The target is a recombinase domain-containing protein from Rhodococcus sp. KBW08, possibly just one domain of it.

Target sequence: MLCPRPVLCRILVLRNTGRTMQYICDELNDEGIRTPAGKAVWRRNTISRLLKTAAAGEIRKELRMPECISIFGGDVLQEGGERLAA

Starting binder sequence: SSPEEAEEMRRILLREMDKLNNWYIRQMLRLMDELFNGPDKEAAFRRIQRVMAIYAMRRENIERMLIAVSQ

Structure prediction before any mutation:
């Protein structure tokens, strides 16, 4: 199942800025964007699979994204009063 | 990448930068209050250092991606 490139780029950018997979799911769900399979609900494993695709790898190379995103930053943004939603 | 795609990615990145700056301001206000008024000033200080490090790292990543999108 192919993911539209604009959606995949958005997922990769958000992930590389340190957002959790759940945050990305919530944002895509709130905007009503359907999954590549046509489902209404994004789940974390859908994001995880898309991040491992060859297409995602090519976009990372284009954007010079580091391969390792520190979970340190992502964990902090998701815990305590540190969420970025507001 | 196409000009439309680059513009979309730049817009996402600038929005993320704004969210990061707002998050940082909120954390610093909370933690400065904890530092001056809270029971464990050493813990507050360590948390401040951690928030500053996260901010610096994420700001750098966003800035690097903004440069890449412009090329």
């Amino acid at each position: 199942m192919l993911c539209p490139r604009p959606v995949l780029c958005r997922i990769l950018v958000l992930r590389n800025t340190g957002r959790t997979m759940q945050y990305i799911c919530d944002e895509l769900n709130d905007e009503g964007i359907r999954t590549p399979a046509g489902k209404a609900v994004w789940r974390r494993n859908t994001i995880s699979r898309l991040l491992k695709t060859a297409a995602a790898g090519e976009i990372r190379k284009e954007l010079r994204m580091p391969e390792c995103i520190s979970i340190f930053g992502g964990d902090v943004l998701q815990e305590g009063g540190e969420r970025l939603a507001a | 990448s196409s000009p439309e795609e680059a513009e979309e990615m730049r817009r996402i990145l600038l929005r993320e930068m704004d969210k990061l700056n707002n998050w940082y301001i909120r954390q610093m206000l909370r933690l400065m209050d904890e530092l001056f008024n809270g029971p464990d000033k050493e813990a507050a200080f360590r948390r401040i250092q951690r928030v500053m490090a996260i901010y610096a790292m994420r700001r750098e990543n966003i800035e690097r991606m903004l440069i890449a999108v412009s090329q």

All structures and binding outcomes here are computed predictions, and none comes from an experiment.

Is the R58Q variant worse at binding than the baseline, the best design so far? No, they are predicted to be comparable. The mutation removes a positive charge from the binder's second helix but keeps a long, polar side chain. Neither version settles into a reliable position on the target, and the starting design remains the baseline.

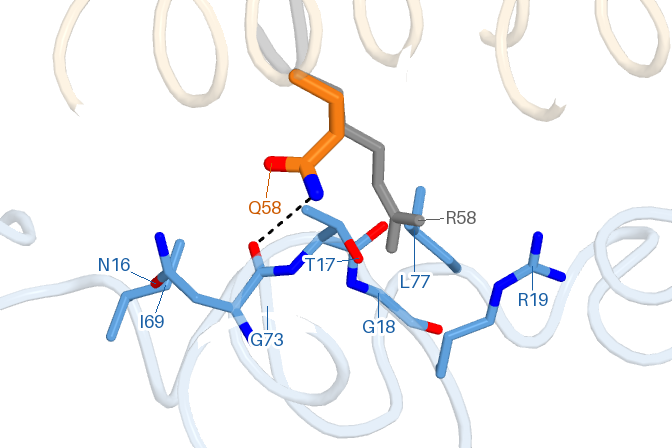
Binder mutation R58Q, with the old side chain in gray, the new one in orange, and target residues including T17, G18 and R19 in blue. Here and below, any dashes link polar atoms that lie close in one sampled model; the discussion ignores those that don't recur across predictions.

Does N61S turn this into a better or a worse binder? Neither; predicted binding stays comparable. Serine is a shorter polar residue than asparagine at this second-helix position. The binder's placement is uncertain with either, so there are no dependable contacts to compare, and N61 stays.

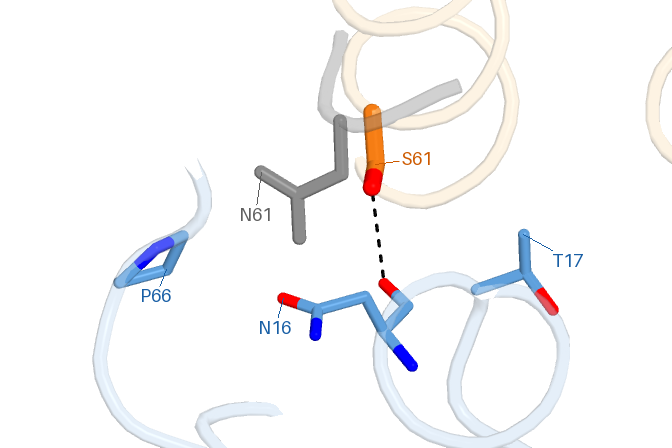
Binder mutation N61S, shown with target N16, T17 and P66.

Is the E5G variant worth pursuing for binding? No, it is predicted to bind worse and is dropped. Glycine removes an acidic side chain from the first helix and tends to destabilize helices. Either effect might matter, but with no trustworthy model of the complex, contacts cannot explain the decline.

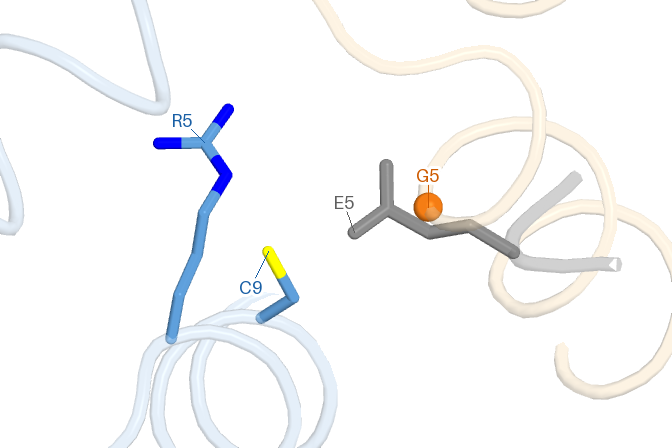
Binder mutation E5G, shown with target R5 and C9.

Any binding penalty from E5D? None is predicted, and no bonus either. Aspartate keeps the negative charge on a shorter side chain. Set beside the glycine result, this hints that charge at binder position 5 is useful, although the binding arrangement is still unresolved. The baseline keeps E5.

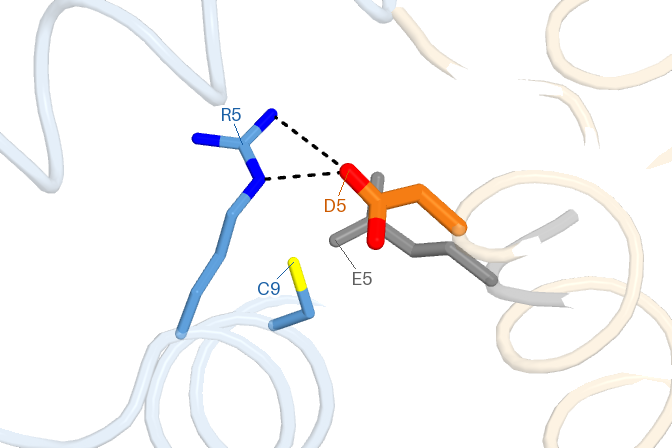
Binder mutation E5D, shown with target R5 and C9.

What do R15E, Q27N and I62Q together do to affinity? Nothing meaningful; predicted affinity holds steady. They reverse a charge and shorten an amide side chain in the first helix, and make a hydrophobic position polar in the second. The binder still finds no clear docking site, so this says little about each position, and none is kept.

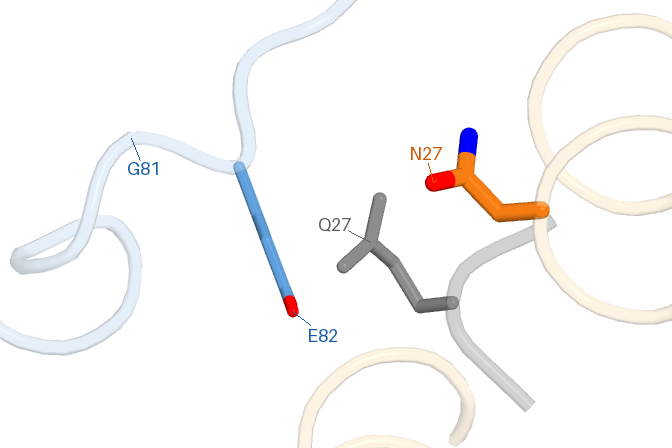
Binder mutation Q27N, shown with target G81 and E82.

Does the variant with R26I, I54M and Q71Y hold the target more tightly? Seemingly not; its modelled grip stays similar. The first helix trades a charge for a hydrophobic group, the second gains a flexible methionine, and the tail becomes aromatic. No credible interface emerges, and the baseline is unchanged.

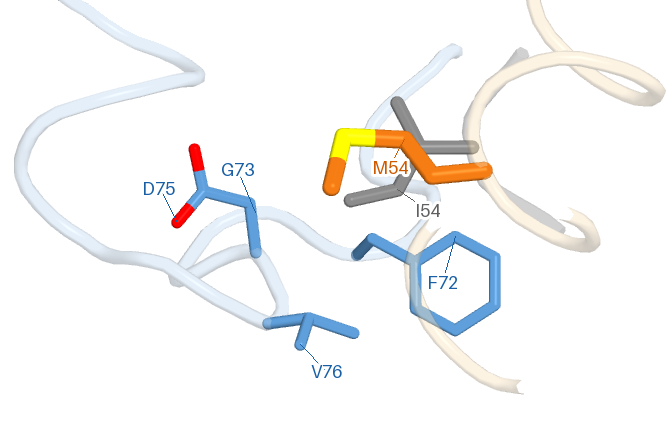
Binder mutation I54M, shown with target F72, G73, D75 and V76.

Is the variant with R50I, V51E and M65Y worse at binding than the baseline? Yes, it is predicted to be worse. These second-helix mutations remove a positive charge, introduce a negative one and add a bulky ring. With the complex ill-defined before and after, no contact accounts for the loss, and all are discarded.

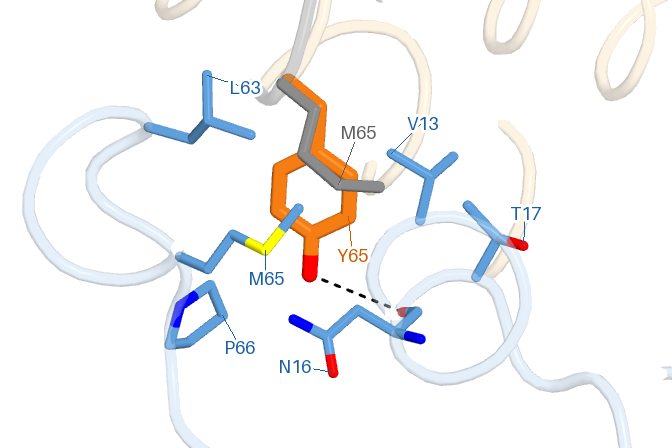
Binder mutation M65Y, shown with target V13, N16, T17 and L63.

Do S1T, R58A and M65L make a better or a worse binder? A far better one, by prediction, and it becomes the baseline. A defined interface now appears. On the second helix, binder A58 rests against target F72, and L65 lies against target N16 and T17. At the binder's N-terminus, T1 only grazes target R5, E62 and L63.

Removing a long, charged arginine may let the helix approach a hydrophobic patch. Glutamine at 58 brought no such gain, so losing the charge is apparently not enough. The mutations arrive together, however, and none can claim the credit alone.

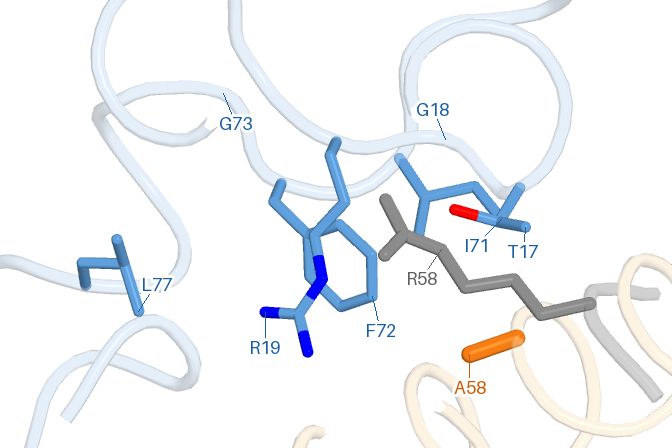
Binder mutation R58A, shown with target R19, I71, F72 and L77.

Is the W23E variant worth pursuing for binding? Yes, it is predicted to bind better, and E23 joins the baseline. Tryptophan at this first-helix position lay against target L84, whereas glutamate forms a salt bridge with target R19. Binder L20 also gains contact with target F72, and binder Q27 and V51 with target V76. This lone mutation earns the credit, probably through both the charge pairing and a closer fit nearby.

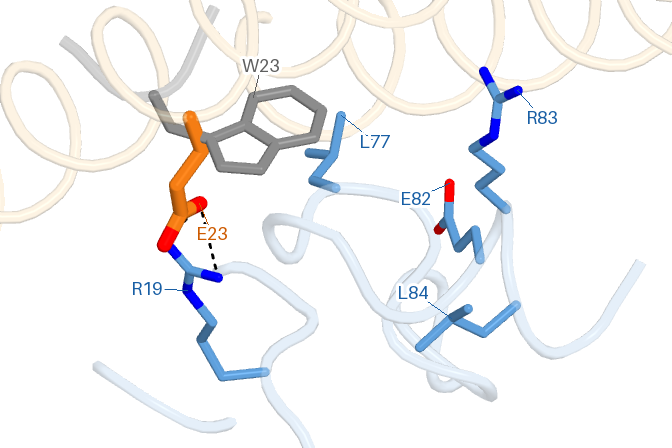
Binder mutation W23E, shown with target R19, L77 and L84.

Any binding penalty from I12V, E23K and R47K? Yes, a penalty is predicted, so they are dropped. In the first helix, K23 loses the salt bridge to target R19, and V12 keeps touching target L14 but trades R10 for V13. Second-helix position 47 has no lasting contact either way.

Binder K19 now sits near the like charge of target R19, and binder E16 loses its hydrogen bond to target Y23. The charge reversal is a plausible cause, though it is not isolated.

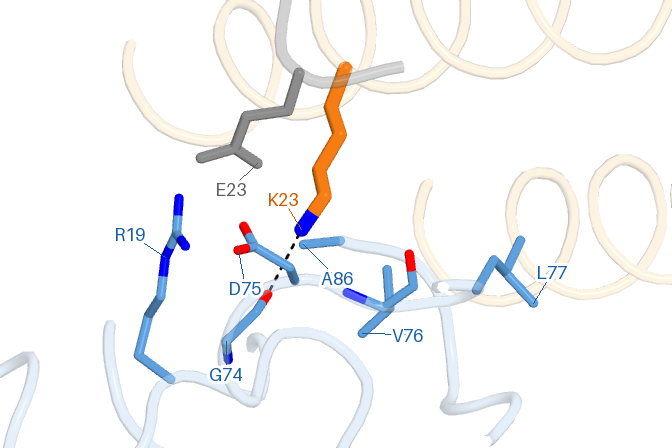
Binder mutation E23K, shown with target R19, V76 and L77.

What do T1M and R50L do to affinity? They lower it in the prediction, and the baseline stands. Binder M1 retains threonine's backbone hydrogen bond to target E62 and its contact with L63, but has no hydroxyl for the side-chain hydrogen bond. On the second helix, R50 only brushed target V76, while L50 meets target L84. That new contact seemingly cannot offset the losses, which include binder M9 against target L63 and binder Q27 against target V76.

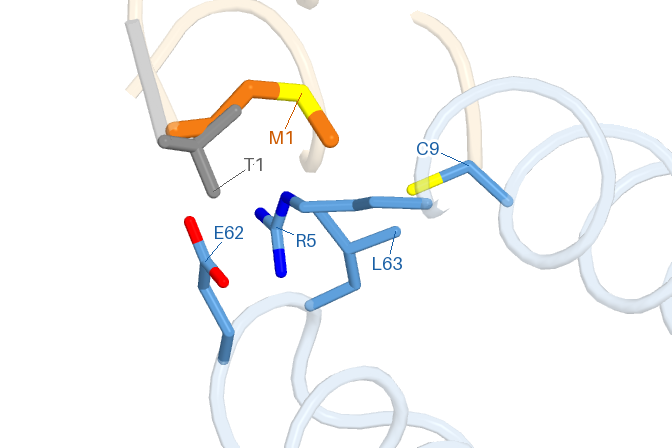
Binder mutation T1M, shown with target R5, E62 and L63.

Does the variant with T1N, R26A and D33Q hold the target more tightly? Seemingly not; its modelled grip loosens, and it is set aside. Binder N1 still touches target L63 but loses threonine's hydrogen bonding to E62. In the first helix, A26 gives up a faint contact with target E79, and position 33 stays off the interface. The N-terminal loss is the most visible explanation, though the other mutations may contribute.

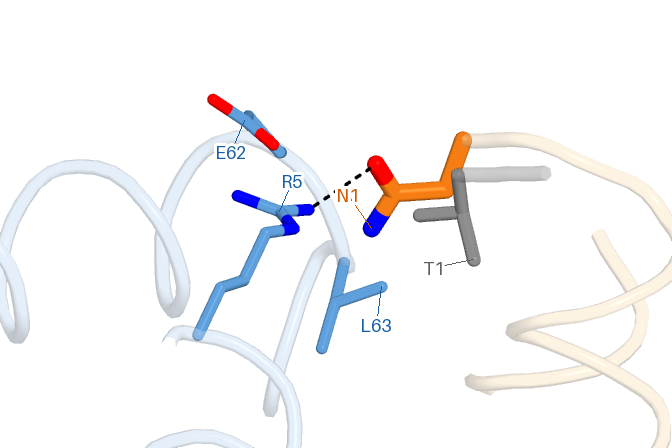
Binder mutation T1N, shown with target R5, E62 and L63.

Is the variant with T1S, R15Y and A58L worse at binding than the baseline? Yes, far worse in the prediction, and nothing is kept. Binder S1 retains only the backbone hydrogen bond to target E62. Uncharged Y15 cannot replace the salt bridges that R15 made from the first helix to target E27 and E31. L58 leaves alanine's place against target I71 and F72 and merely skims T17, G18 and L77.

Binder E8 also loses its salt bridge to target R10. Both helices are disturbed, so the blame cannot be assigned to one mutation.

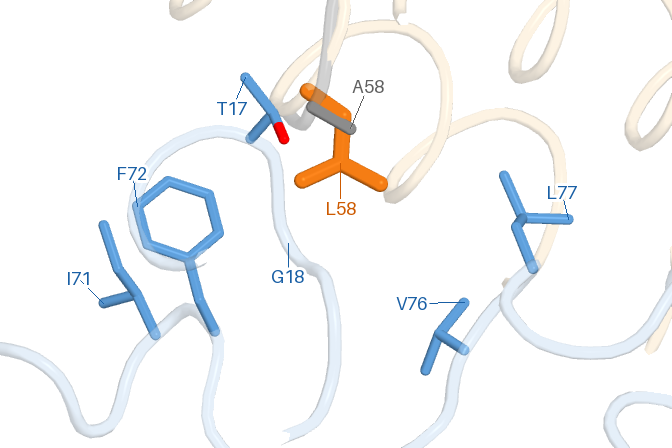
Binder mutation A58L, shown with target T17, G18, I71, F72 and L77.

Do E5V, R47Q and L65H make a better or a worse binder? A far worse one is predicted, so the baseline stays. Binder V5 touches target L63 but forfeits glutamate's salt bridge to R5, while position 47 still makes no stable contact. H65 keeps leucine's contacts with target N16 and T17, adding a hydrogen bond to N16 and contact with P66.

Elsewhere, binder E60 and N61 reach target I69, but binder E8, I12 and L20 lose their hold on target R10, L14 and F72, respectively. The gains along the second helix may come at the expense of the first.

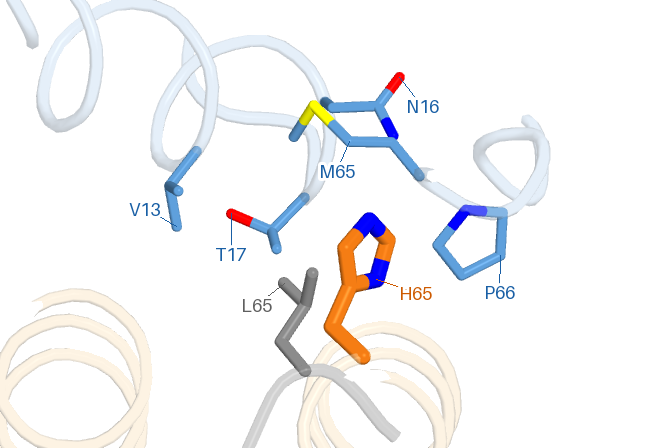
Binder mutation L65H, shown with target N16, T17 and P66.

Is the variant with R50L and M57E worth pursuing for binding? No, it is predicted to bind far worse and is rejected. Binder position 50 loses only a glancing contact with target V76. Further along the second helix, M57 lay against target I71, whereas E57 finds no stable partner. A charged group is a poor match for that hydrophobic neighbor, which makes M57E the likelier cause, although it is not tested alone.

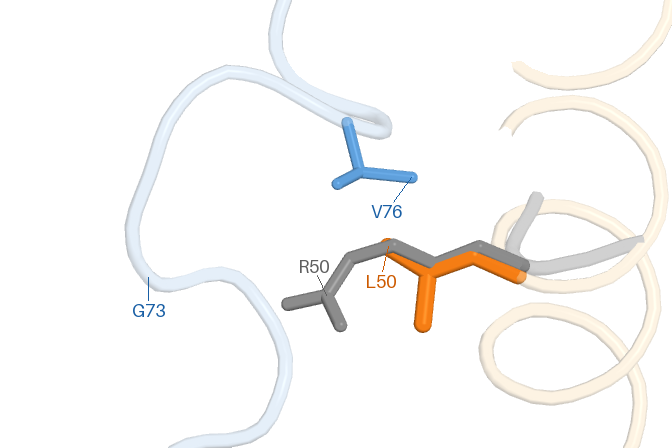
Binder mutation R50L, shown with target G73 and V76.

Any binding penalty from V51A and A58M? None; the prediction is a bonus, and both enter the baseline. Binder V51 sat against target V76 and L77, while the smaller A51 just brushes L77. M58 exchanges alanine's contacts with target I71 and F72 for R19 and G74. Binder N61 gains a hydrogen bond to the backbone of target T17, while binder L20 and Q27 release target F72 and V76.

The second helix appears to resettle. Flexible, unbranched methionine may fit at 58 where leucine did not, but the accompanying mutations differ, so this remains an inference.

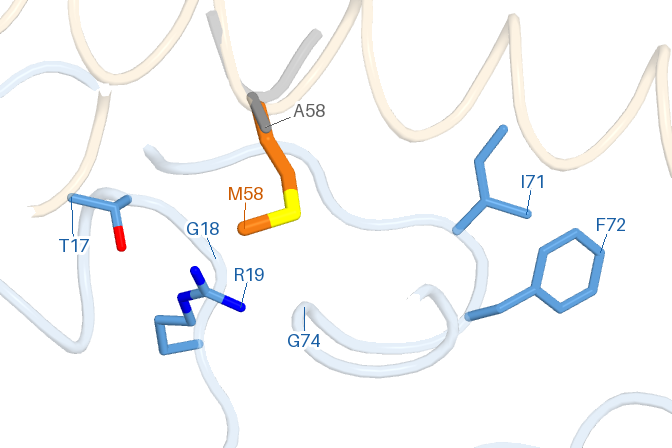
Binder mutation A58M, shown with target T17, R19, F72 and G74.

What do T1M and R50L do to affinity on this baseline? Nothing meaningful; predicted affinity holds steady, and they are not adopted. Binder M1 keeps the backbone hydrogen bond to target E62 and the contact with L63. Binder position 50 switches from target F72 to V76, and binder M9 from target L63 to C9. The same pair was harmful earlier, perhaps because T1 then had a side-chain hydrogen bond to lose, which it lacks in this baseline.

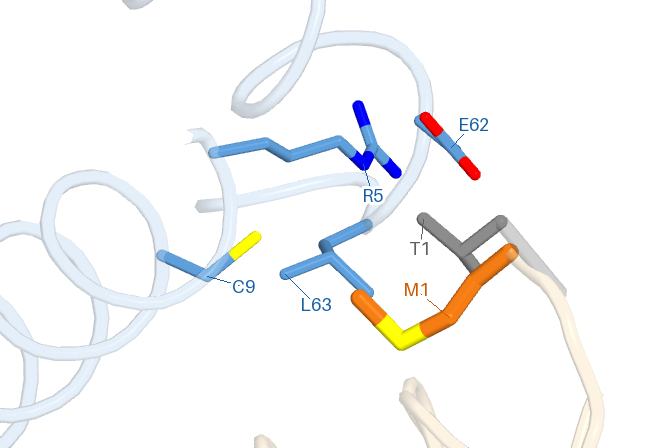
Binder mutation T1M, shown with target R5, C9, E62 and L63.

Does the variant with R11K, L13M and L65F hold the target more tightly? Seemingly not; its modelled grip loosens greatly, and it is discarded. In the first helix, K11 escapes arginine's like-charge encounter with target R10, and M13 touches target V13 as leucine did. Binder F65 abandons target N16, T17 and M65 for V13 and L63.

Binder I12 also loses target L14, and binder R15 loses its salt bridge to target E27. The bulky ring may push the binder out of position, though its effect is not separated from the others.

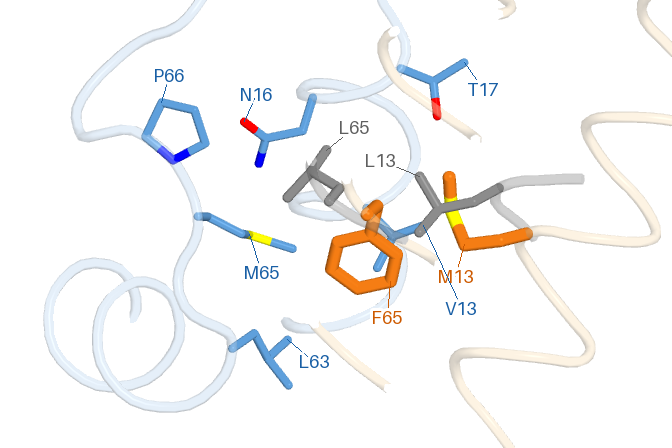
Binder mutations L65F and L13M, shown with target V13, N16, T17, L63 and M65.

The best design overall carries S1T, W23E, V51A, R58M and M65L. It is predicted to bind far better than the starting design, with a confidently modelled interface.

Final binder sequence: TSPEEAEEMRRILLREMDKLNNEYIRQMLRLMDELFNGPDKEAAFRRIQRAMAIYAMMRENIERLLIAVSQ

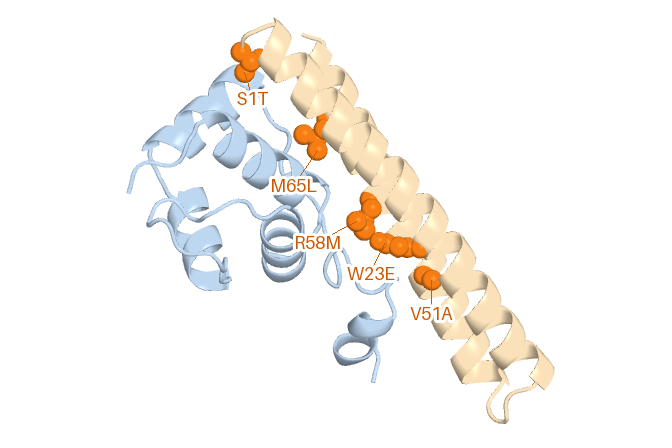
The whole final complex, with the target in pale blue, the binder in pale orange and side chains that differ from the start as orange spheres.

For this target, the predictions favor a first helix that combines complementary charges with hydrophobic contact. Acidic binder E5 pairs with target R5, and E16 and E23 with target R19, while basic binder R15 and K19 pair with target E27. Of these, only glutamate at 23 is shown to be an improvement by itself. Hydrophobic binder M9, I12 and L13 cover the patch formed by target V13, L14 and L63, and T1 holds target E62 through a backbone hydrogen bond.

On the second helix, the predictions favor mostly nonpolar side chains. Binder I54 and M57 cover the target loop from I69 to V76, and a flexible methionine at 58, accompanied by a small alanine at 51, reaches target R19 and G74. Binder I62 and L65 lie against target T17, while polar N61 hydrogen-bonds to the backbone of target T17 and I69.

The models argue against glycine at binder position 5 and, more tentatively because these came in combinations, against a positive charge at 23, a negative charge at 57, leucine at 58, rings at 65, and losing the salt bridges from 5 and 15.